# Exploring a minibinder interface with a flavin reductase family protein

The target is a flavin reductase family protein from Actinomycetota, possibly a single domain of it. All structures and binding outcomes described here are computed predictions, not measurements.

Target sequence: MGPEHPSGIHDEHPFVTPEVDRDPVRRLRGRLAAPVTVWTAGTVAARAGLTISSVLIAEGEPARVLGLMSDLTDLWETIQDTGSFVMHVLDRSQGWLSDRFAFRVPSPGGPYAGLEITESSFGPVLAAVGTRAYCRVVEARTVGHAQLVDAAIEDLELADLDPLVHFRGRYAGLSTAR

Starting design: SEQEIVFKKIKKAYEEYPDKSKRKIAKKALKTMNYEEKAFLAQLKKEMDEDDEIDDVNYEIVIDKVLEYIYEKQ

Structure prediction before any mutation:
Amino acid sequence: MGPEHPSGIHDEHPFVTPEVDRDPVRRLRGRLAAPVTVWTAGTVAARAGLTISSVLIAEGEPARVLGLMSDLTDLWETIQDTGSFVMHVLDRSQGWLSDRFAFRVPSPGGPYAGLEITESSFGPVLAAVGTRAYCRVVEARTVGHAQLVDAAIEDLELADLDPLVHFRGRYAGLSTAR
Amino acid sequence: SEQEIVFKKIKKAYEEYPDKSKRKIAKKALKTMNYEEKAFLAQLKKEMDEDDEIDDVNYEIVIDKVLEYIYEKQ
């Protein structure tokens, strides 16, 4: 078996990372199966959204959402401006929505195009996603290559959910372990 | 092609930043891209490593590889 190289790709395509050069921390992160969320912020005229899977909840008064995001994104800039966002927890049927907000598919008109959106003081609300947290940023700081956003949950909505999971480049759903 | 457009935008961002900060180059390039161009770049990033995360925040790595490709062809 030859080296792992996508079939049909130009023989000068240099982008596949050789196994010997792969970062073991990235391999560890890939093994940490993750829920998939979409964070939205801003106004109708200046809205942003981004798929986030590096997310934790800390209980407390108030409870907190912790998430990692790149400061190279429109979401980061929008959250810095507004101080608030809506976190949506995706269902296993919503990999397509995750791909839009991760910019992994062409989305003519942007990731919001064709979606039913309602407005909130925390940001746009994706009507198709019933499990949501309405968050206000407490602080953000650089951690590694990312910004760690720490936000208070000020309101939330819960719906029945068969959650979307991401594991090593693939979407999956849950099954009962035995 | 989406590749030609994306690579030109990355090259332009690189050439406009004399200190050659990878982070500033990445930020400037991404801000000039539409959703189709971002999708192309995200696909390249995914092809680099099967362990790429859906929310991997380090676009600097893929942009650096594109720059290597561009200037090695010259």
């Amino acid at each position: 078996m030859g080296p792992e190289h996508p079939s049909g790709i130009h023989d000068e395509h240099p982008f596949v990372t050789p196994e010997v050069d792969r970062d073991p921390v990235r391999r560890l992160r890939g093994r940490l199966a993750a829920p998939v969320t979409v964070w939205t912020a801003g106004t109708v005229a200046a809205r942003a959204g981004l798929t986030i899977s590096s997310v934790l909840i800390a209980e407390g008064e108030p409870a907190r959402v912790l998430g990692l995001m790149s400061d190279l994104t429109d979401l980061w800039e929008t959250i810095q401006d507004t101080g608030s966002f809506v976190m949506h927890v995706l269902d296993r049927s919503q990999g397509w929505l995750s791909d839009r907000f991760a910019f992994r598919v062409p989305s003519p008109g942007g990731p919001y195009a064709g979606l039913e959106i309602t407005e909130s003081s925390f940001g746009p609300v994706l009507a198709a996603v019933g499990t949501r947290a309405y968050c206000r940023v407490v602080e953000a700081r650089t951690v590694g290559h990312a910004q760690l956003v720490d936000a208070a949950i000020e309101d939330l909505e819960l719906a029945d959910l068969d959650p979307l999971v991401h594991f090593r480049g693939r979407y999956a759903g849950l099954s009962t372990a035995r | 092609s989406e590749q030609e457009i994306v690579f030109k935008k990355i090259k332009k961002a690189y050439e406009e930043y004399p200190d050659k900060s990878k982070r500033k180059i990445a930020k400037k390039a991404l801000k000039t891209m539409n959703y189709e161009e971002k999708a192309f770049l995200a696909q390249l990033k995914k092809e680099m490593d099967e362990d790429d995360e859906i929310d991997d925040v380090n676009y600097e790595i893929v942009i650096d590889k594109v720059l290597e490709y561009i200037y090695e062809k010259q």

The 74-residue binder lays the acidic loop between helices 3 and 4 among target arginines, including Arg26, Arg29 and Arg168. Helix 2 rests on target Leu72, helix 3 covers target Phe103 and Pro106, and helices 1, 3 and 4 surround target Phe15. Each trial alters the binder's best version so far, called the parent.

## Trial 1

The changes are Tyr35His + Asp49Met + Glu60Asp. Binder Tyr35 lies against target Phe103, Gly110 and Pro111, Asp49 pairs with target Arg26, and Glu60 grazes target His145.

The variant ranks level with the parent, which stays. Histidine keeps tyrosine's partners, and methionine leans on the arginine, suggesting that this salt bridge is replaceable.

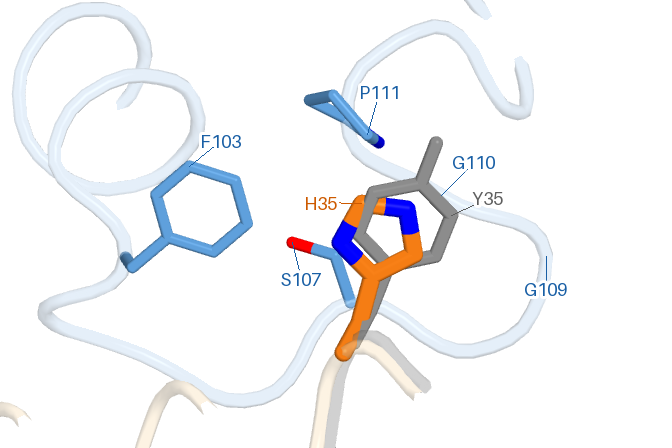
Tyr35His beside target Phe103 and Pro111, with the old side chain gray, the new one orange and target residues blue. Each close-up shows one of several predicted models, with close polar atoms joined by dashes; the text follows the consensus of the predictions, so the two can differ.

## Trial 2

In Phe7Tyr + Lys27Arg + Glu53Asp, the phenylalanine starts against target Phe15, the lysine against target Leu72 and Glu77, and the glutamate among target Arg29, Gly30, Arg104 and His166.

The model sees little difference, so the parent remains. The new arginine pairs with target Asp71, while the shorter aspartate keeps only a backbone hydrogen bond to target Arg104. Gains and losses may cancel.

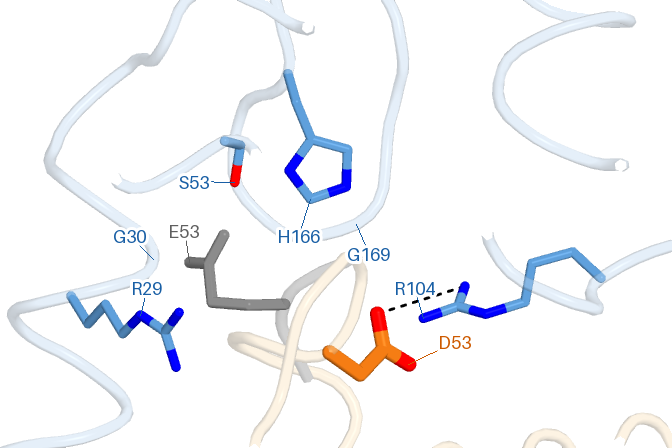
Glu53Asp near target Arg29, Gly30 and His166.

## Trial 3

Leu44Glu replaces a helix 3 leucine that touches target Phe15.

Performance in silico is essentially unchanged, and leucine stays. Glutamate still meets the ring, probably through the nonpolar carbons beneath its charge.

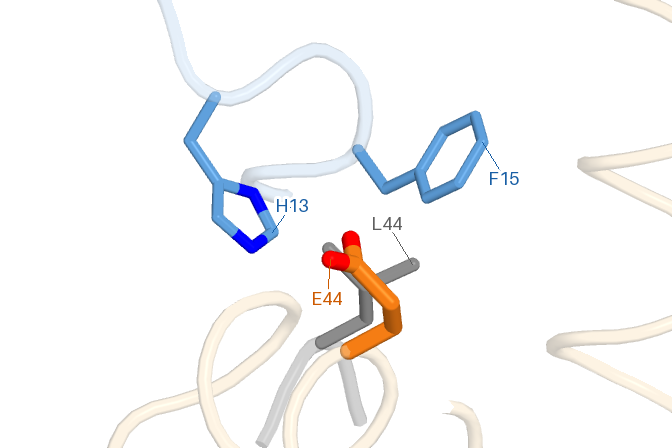
Leu44Glu beside target His13 and Phe15.

## Trial 4

Glu47Arg + Asp52Ser alters a glutamate skimming target Ile9, Phe15 and Val16, and an aspartate bridging target Arg26 and Arg104.

The ranking hardly moves, and neither change is kept. Arginine reaches target Ile9, perhaps offsetting the salt bridges that neutral serine cannot make.

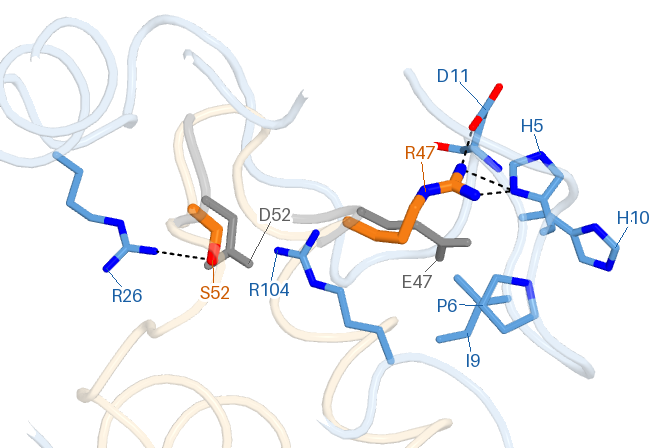
Glu47Arg + Asp52Ser with target Ile9, Arg26 and Arg104.

## Trial 5

Next comes Lys31Tyr + Glu47Asp + Val66Leu. Binder Lys31 pairs with target Glu77, Glu47 makes only glancing contacts, and Val66 touches target Phe15.

This design ranks lower and is dropped. Tyrosine finds no stable partner, and aspartate remains peripheral. Leucine still meets target Phe15, but binder Phe7 loses that contact. The missing salt bridge or disturbed packing could be responsible.

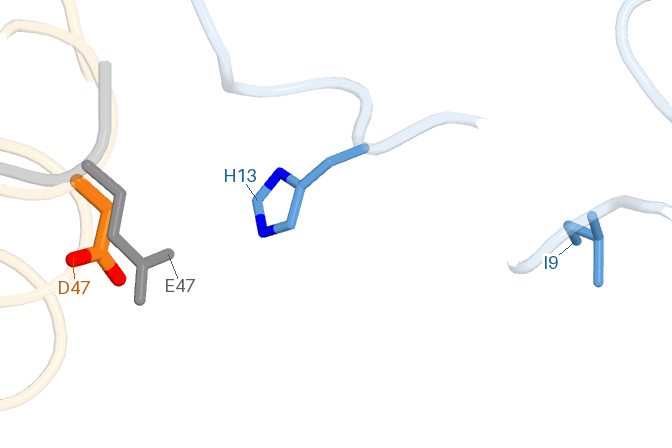
Glu47Asp near target Ile9 and His13.

## Trial 6

Glu53Pro + Tyr59Arg replaces the loop glutamate that hydrogen-bonds to target Gly30 and His166, and a tyrosine brushing target Leu72 and Ala102.

The pair outperforms the parent in silico and is carried forward. Proline nestles against target Arg26 and Arg29 and retains the backbone bond to target Arg104, while the new arginine makes only light contacts. Proline may help by stiffening the loop, though neither change is tested alone.

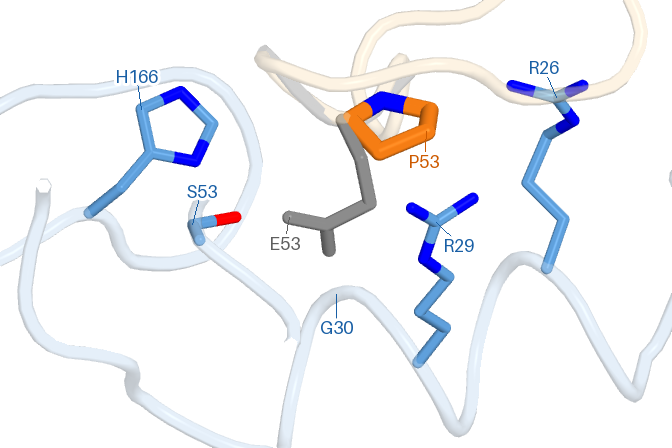
Glu53Pro among target Arg26, Arg29 and Gly30.

## Trial 7

The changes are Lys38Asp + Asp55Glu + Glu60Ile. Binder Lys38 rests on target Phe103, and Glu60 grazes target Leu72. Binder Asp55 pairs with target Arg29 and hydrogen-bonds to target Ser53 and Ser54.

By the model, this variant is far less likely to bind, and it is discarded. It cannot be placed reliably, so its contacts are unknown. Plausibly, glutamate overshoots the serines, or the new aspartate repels target Asp74, the lysine's partner in the starting design.

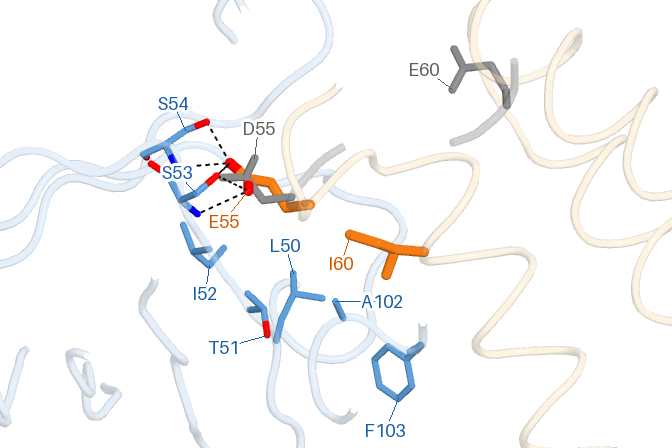
Asp55Glu + Glu60Ile with target Ser53, Ser54 and Phe103.

## Trial 8

Asp56Gln + Val57Gln + Asn58Gly rewrites the loop's end. The aspartate pairs with target Arg26, the valine contacts target Leu68, Met69 and Ala146, and the asparagine meets target His145.

The result is roughly a tie, leaving the parent in place. Binder Gln56 gains target Leu50, Ala102 and Phe103, possibly compensating as the other two positions loosen.

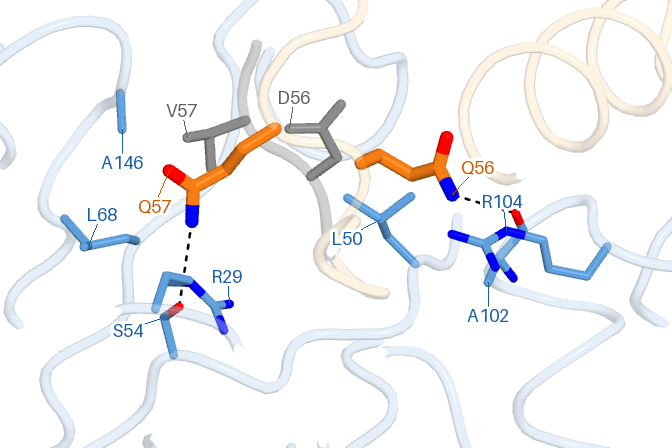
Asp56Gln + Val57Gln near target Leu50, Leu68 and Ala102.

## Trial 9

Leu30Ile moves the branch point of a side chain lying against target Leu72.

It ranks about the same and is not adopted. Isoleucine keeps the contact, so either hydrophobic shape appears adequate.

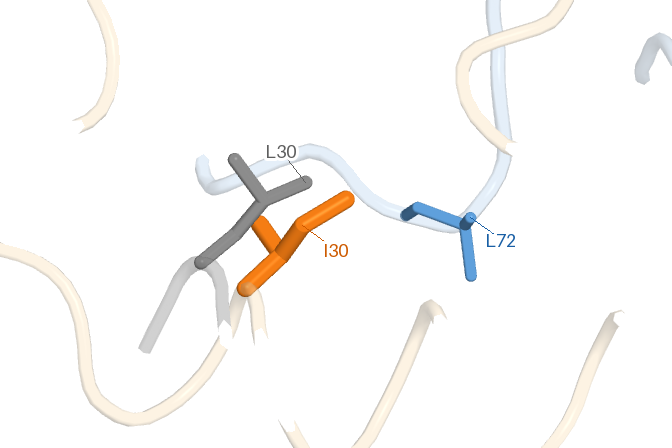
Leu30Ile beside target Leu72.

## Trial 10

In Lys38Glu + Glu47Lys + Arg59Pro, the original lysine lies on target Phe103, the glutamate skims target His10 and Val16, and the arginine brushes target Thr73 and its surroundings.

The variant ranks far lower and is rejected. No dependable binding arrangement emerges. Proline may distort helix 4, and an acid at binder position 38 again accompanies a large drop, but neither cause is isolated.

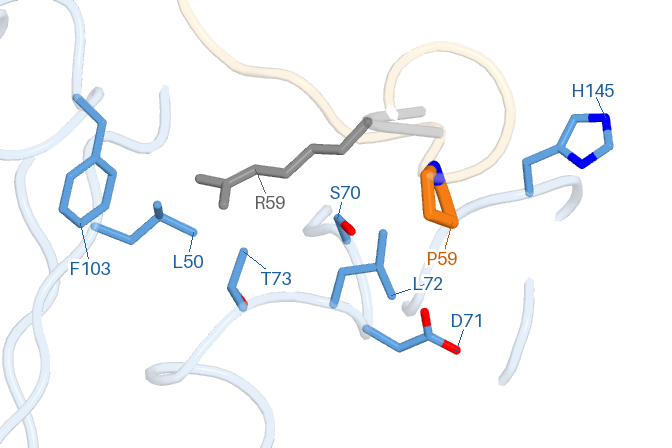
Arg59Pro near target Leu72, Thr73 and Phe103.

## Trial 11

Asp51Glu lengthens a loop residue that touches target Arg27 and pairs with target Arg168.

This design is more likely to bind, by the model, and becomes the parent. Glutamate forms salt bridges with target Arg27, Arg31 and Arg168. Its extra methylene probably carries the same charge farther into the arginine cluster.

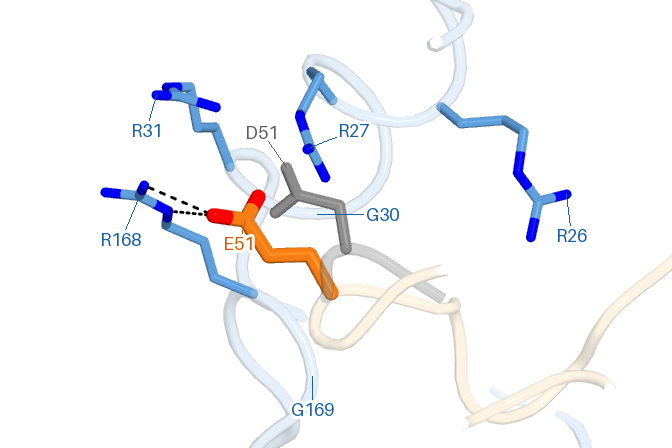
Asp51Glu among target Arg27, Arg31 and Arg168.

## Trial 12

The changes are Ala39Val + Glu47Leu + Glu50Pro. Binder Ala39 touches target Phe103, Glu47 grazes target Val16, and Glu50 pairs with target Arg22.

The combination ranks higher and is the new parent. Valine spans target Phe103, Val105 and Pro106, leucine meets target His13, and proline lies against target Arg22. Added nonpolar contact may outweigh the lost salt bridge, although the credit cannot be divided.

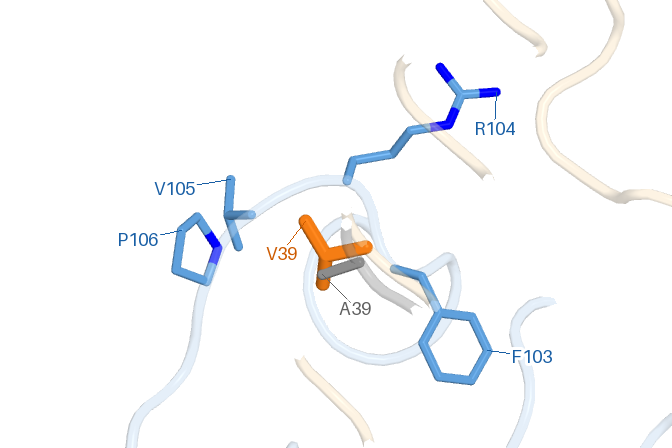
Ala39Val beside target Phe103, Val105 and Pro106.

## Trial 13

Glu36Asn + Asp55Gln turns two acids into amides. The glutamate contacts target Pro106 and Ser107, while the aspartate engages target Arg29, Ile52, Ser53 and Ser54.

The variant underperforms in silico by a wide margin and is set aside. Asparagine has no lasting contact. Glutamine still bonds to the serine side chains but loses their backbones and the salt bridge. The binder shifts, and helix 2 lets go of target Leu72 and Glu77. Together with trial 7, this suggests that binder position 55 needs a short acid, though both trials include other changes.

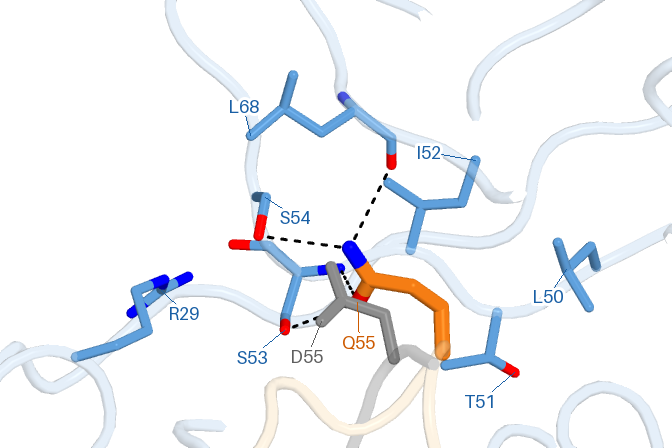
Asp55Gln with target Arg29, Ser53 and Ser54.

## Trial 14

Lys46Arg + Asn58Val alters a lysine that sits near target Arg104 and bonds to target Gly169, and an asparagine touching target His145.

Predicted binding is much the same, so the parent stands. Arginine lies against target Arg104 with the like charges still close, while valine loses the histidine. As in trial 8, that contact seems dispensable.

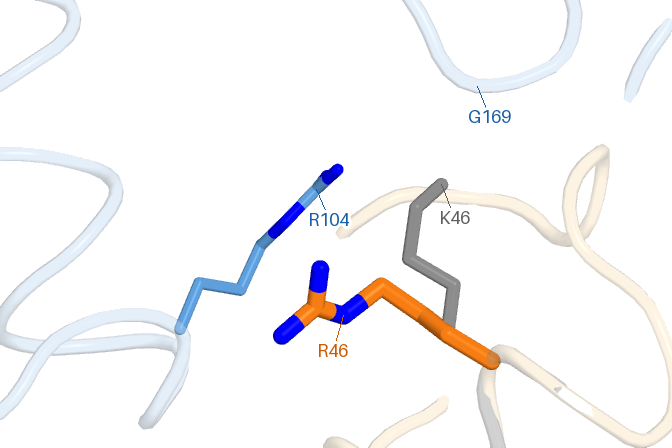
Lys46Arg near target Arg104 and Gly169.

## Trial 15

In Arg23Lys + Pro53Phe, the arginine initially pairs with target Asp71, and the proline contacts target Arg29, Gly30 and Arg104.

The two designs rank alike, and the parent is retained. Lysine preserves the salt bridge and adds target Leu72, while phenylalanine keeps only target Arg29. The tie cautions against treating proline's rigidity as essential.

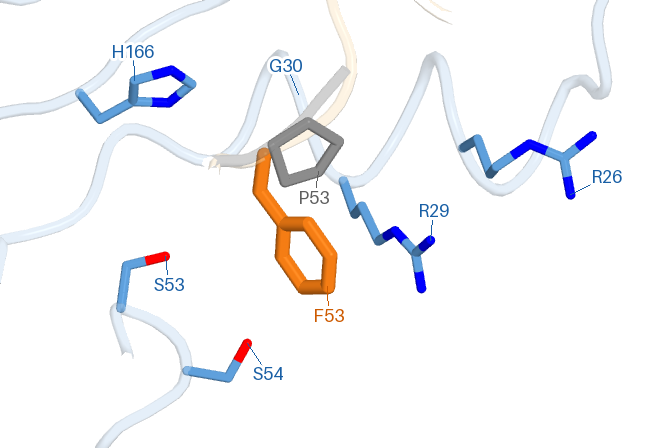
Pro53Phe among target Arg26, Arg29 and Gly30.

## The best design and what the target favors

The design from trial 12 is the best overall and ranks far higher than the start. It carries Ala39Val + Glu47Leu + Glu50Pro + Asp51Glu + Glu53Pro + Tyr59Arg.

Final sequence: SEQEIVFKKIKKAYEEYPDKSKRKIAKKALKTMNYEEKVFLAQLKKLMDPEDPIDDVNREIVIDKVLEYIYEKQ

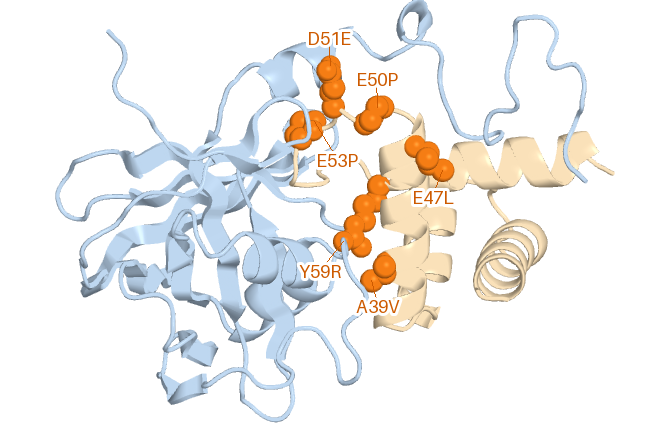
The final complex, with the target pale blue, the binder pale orange and side chains that differ from the start as orange spheres.

The predictions favor a loop whose acids have suitable lengths. Binder position 51 prefers glutamate facing target Arg168, the only gain traced to a single change, while position 55 appears to need aspartate against target Arg29, Ser53 and Ser54. Other loop acids seem replaceable, and prolines at positions 50 and 53 both occur in improved combinations.

Around the loop, the predictions favor nonpolar contact: binder Tyr35 and Val39 on target Phe103 and Pro106, Leu47 on target His13, and leucine or isoleucine at position 30 on target Leu72. Binder Ile54 and Tyr69 also hold modelled contacts, but are never varied.

The predictions also favor keeping binder Lys31 and Lys38 opposite target Glu77 and Asp74. On evidence from combined changes only, they argue against an acid at binder position 38, a longer side chain at 55 and proline at 59.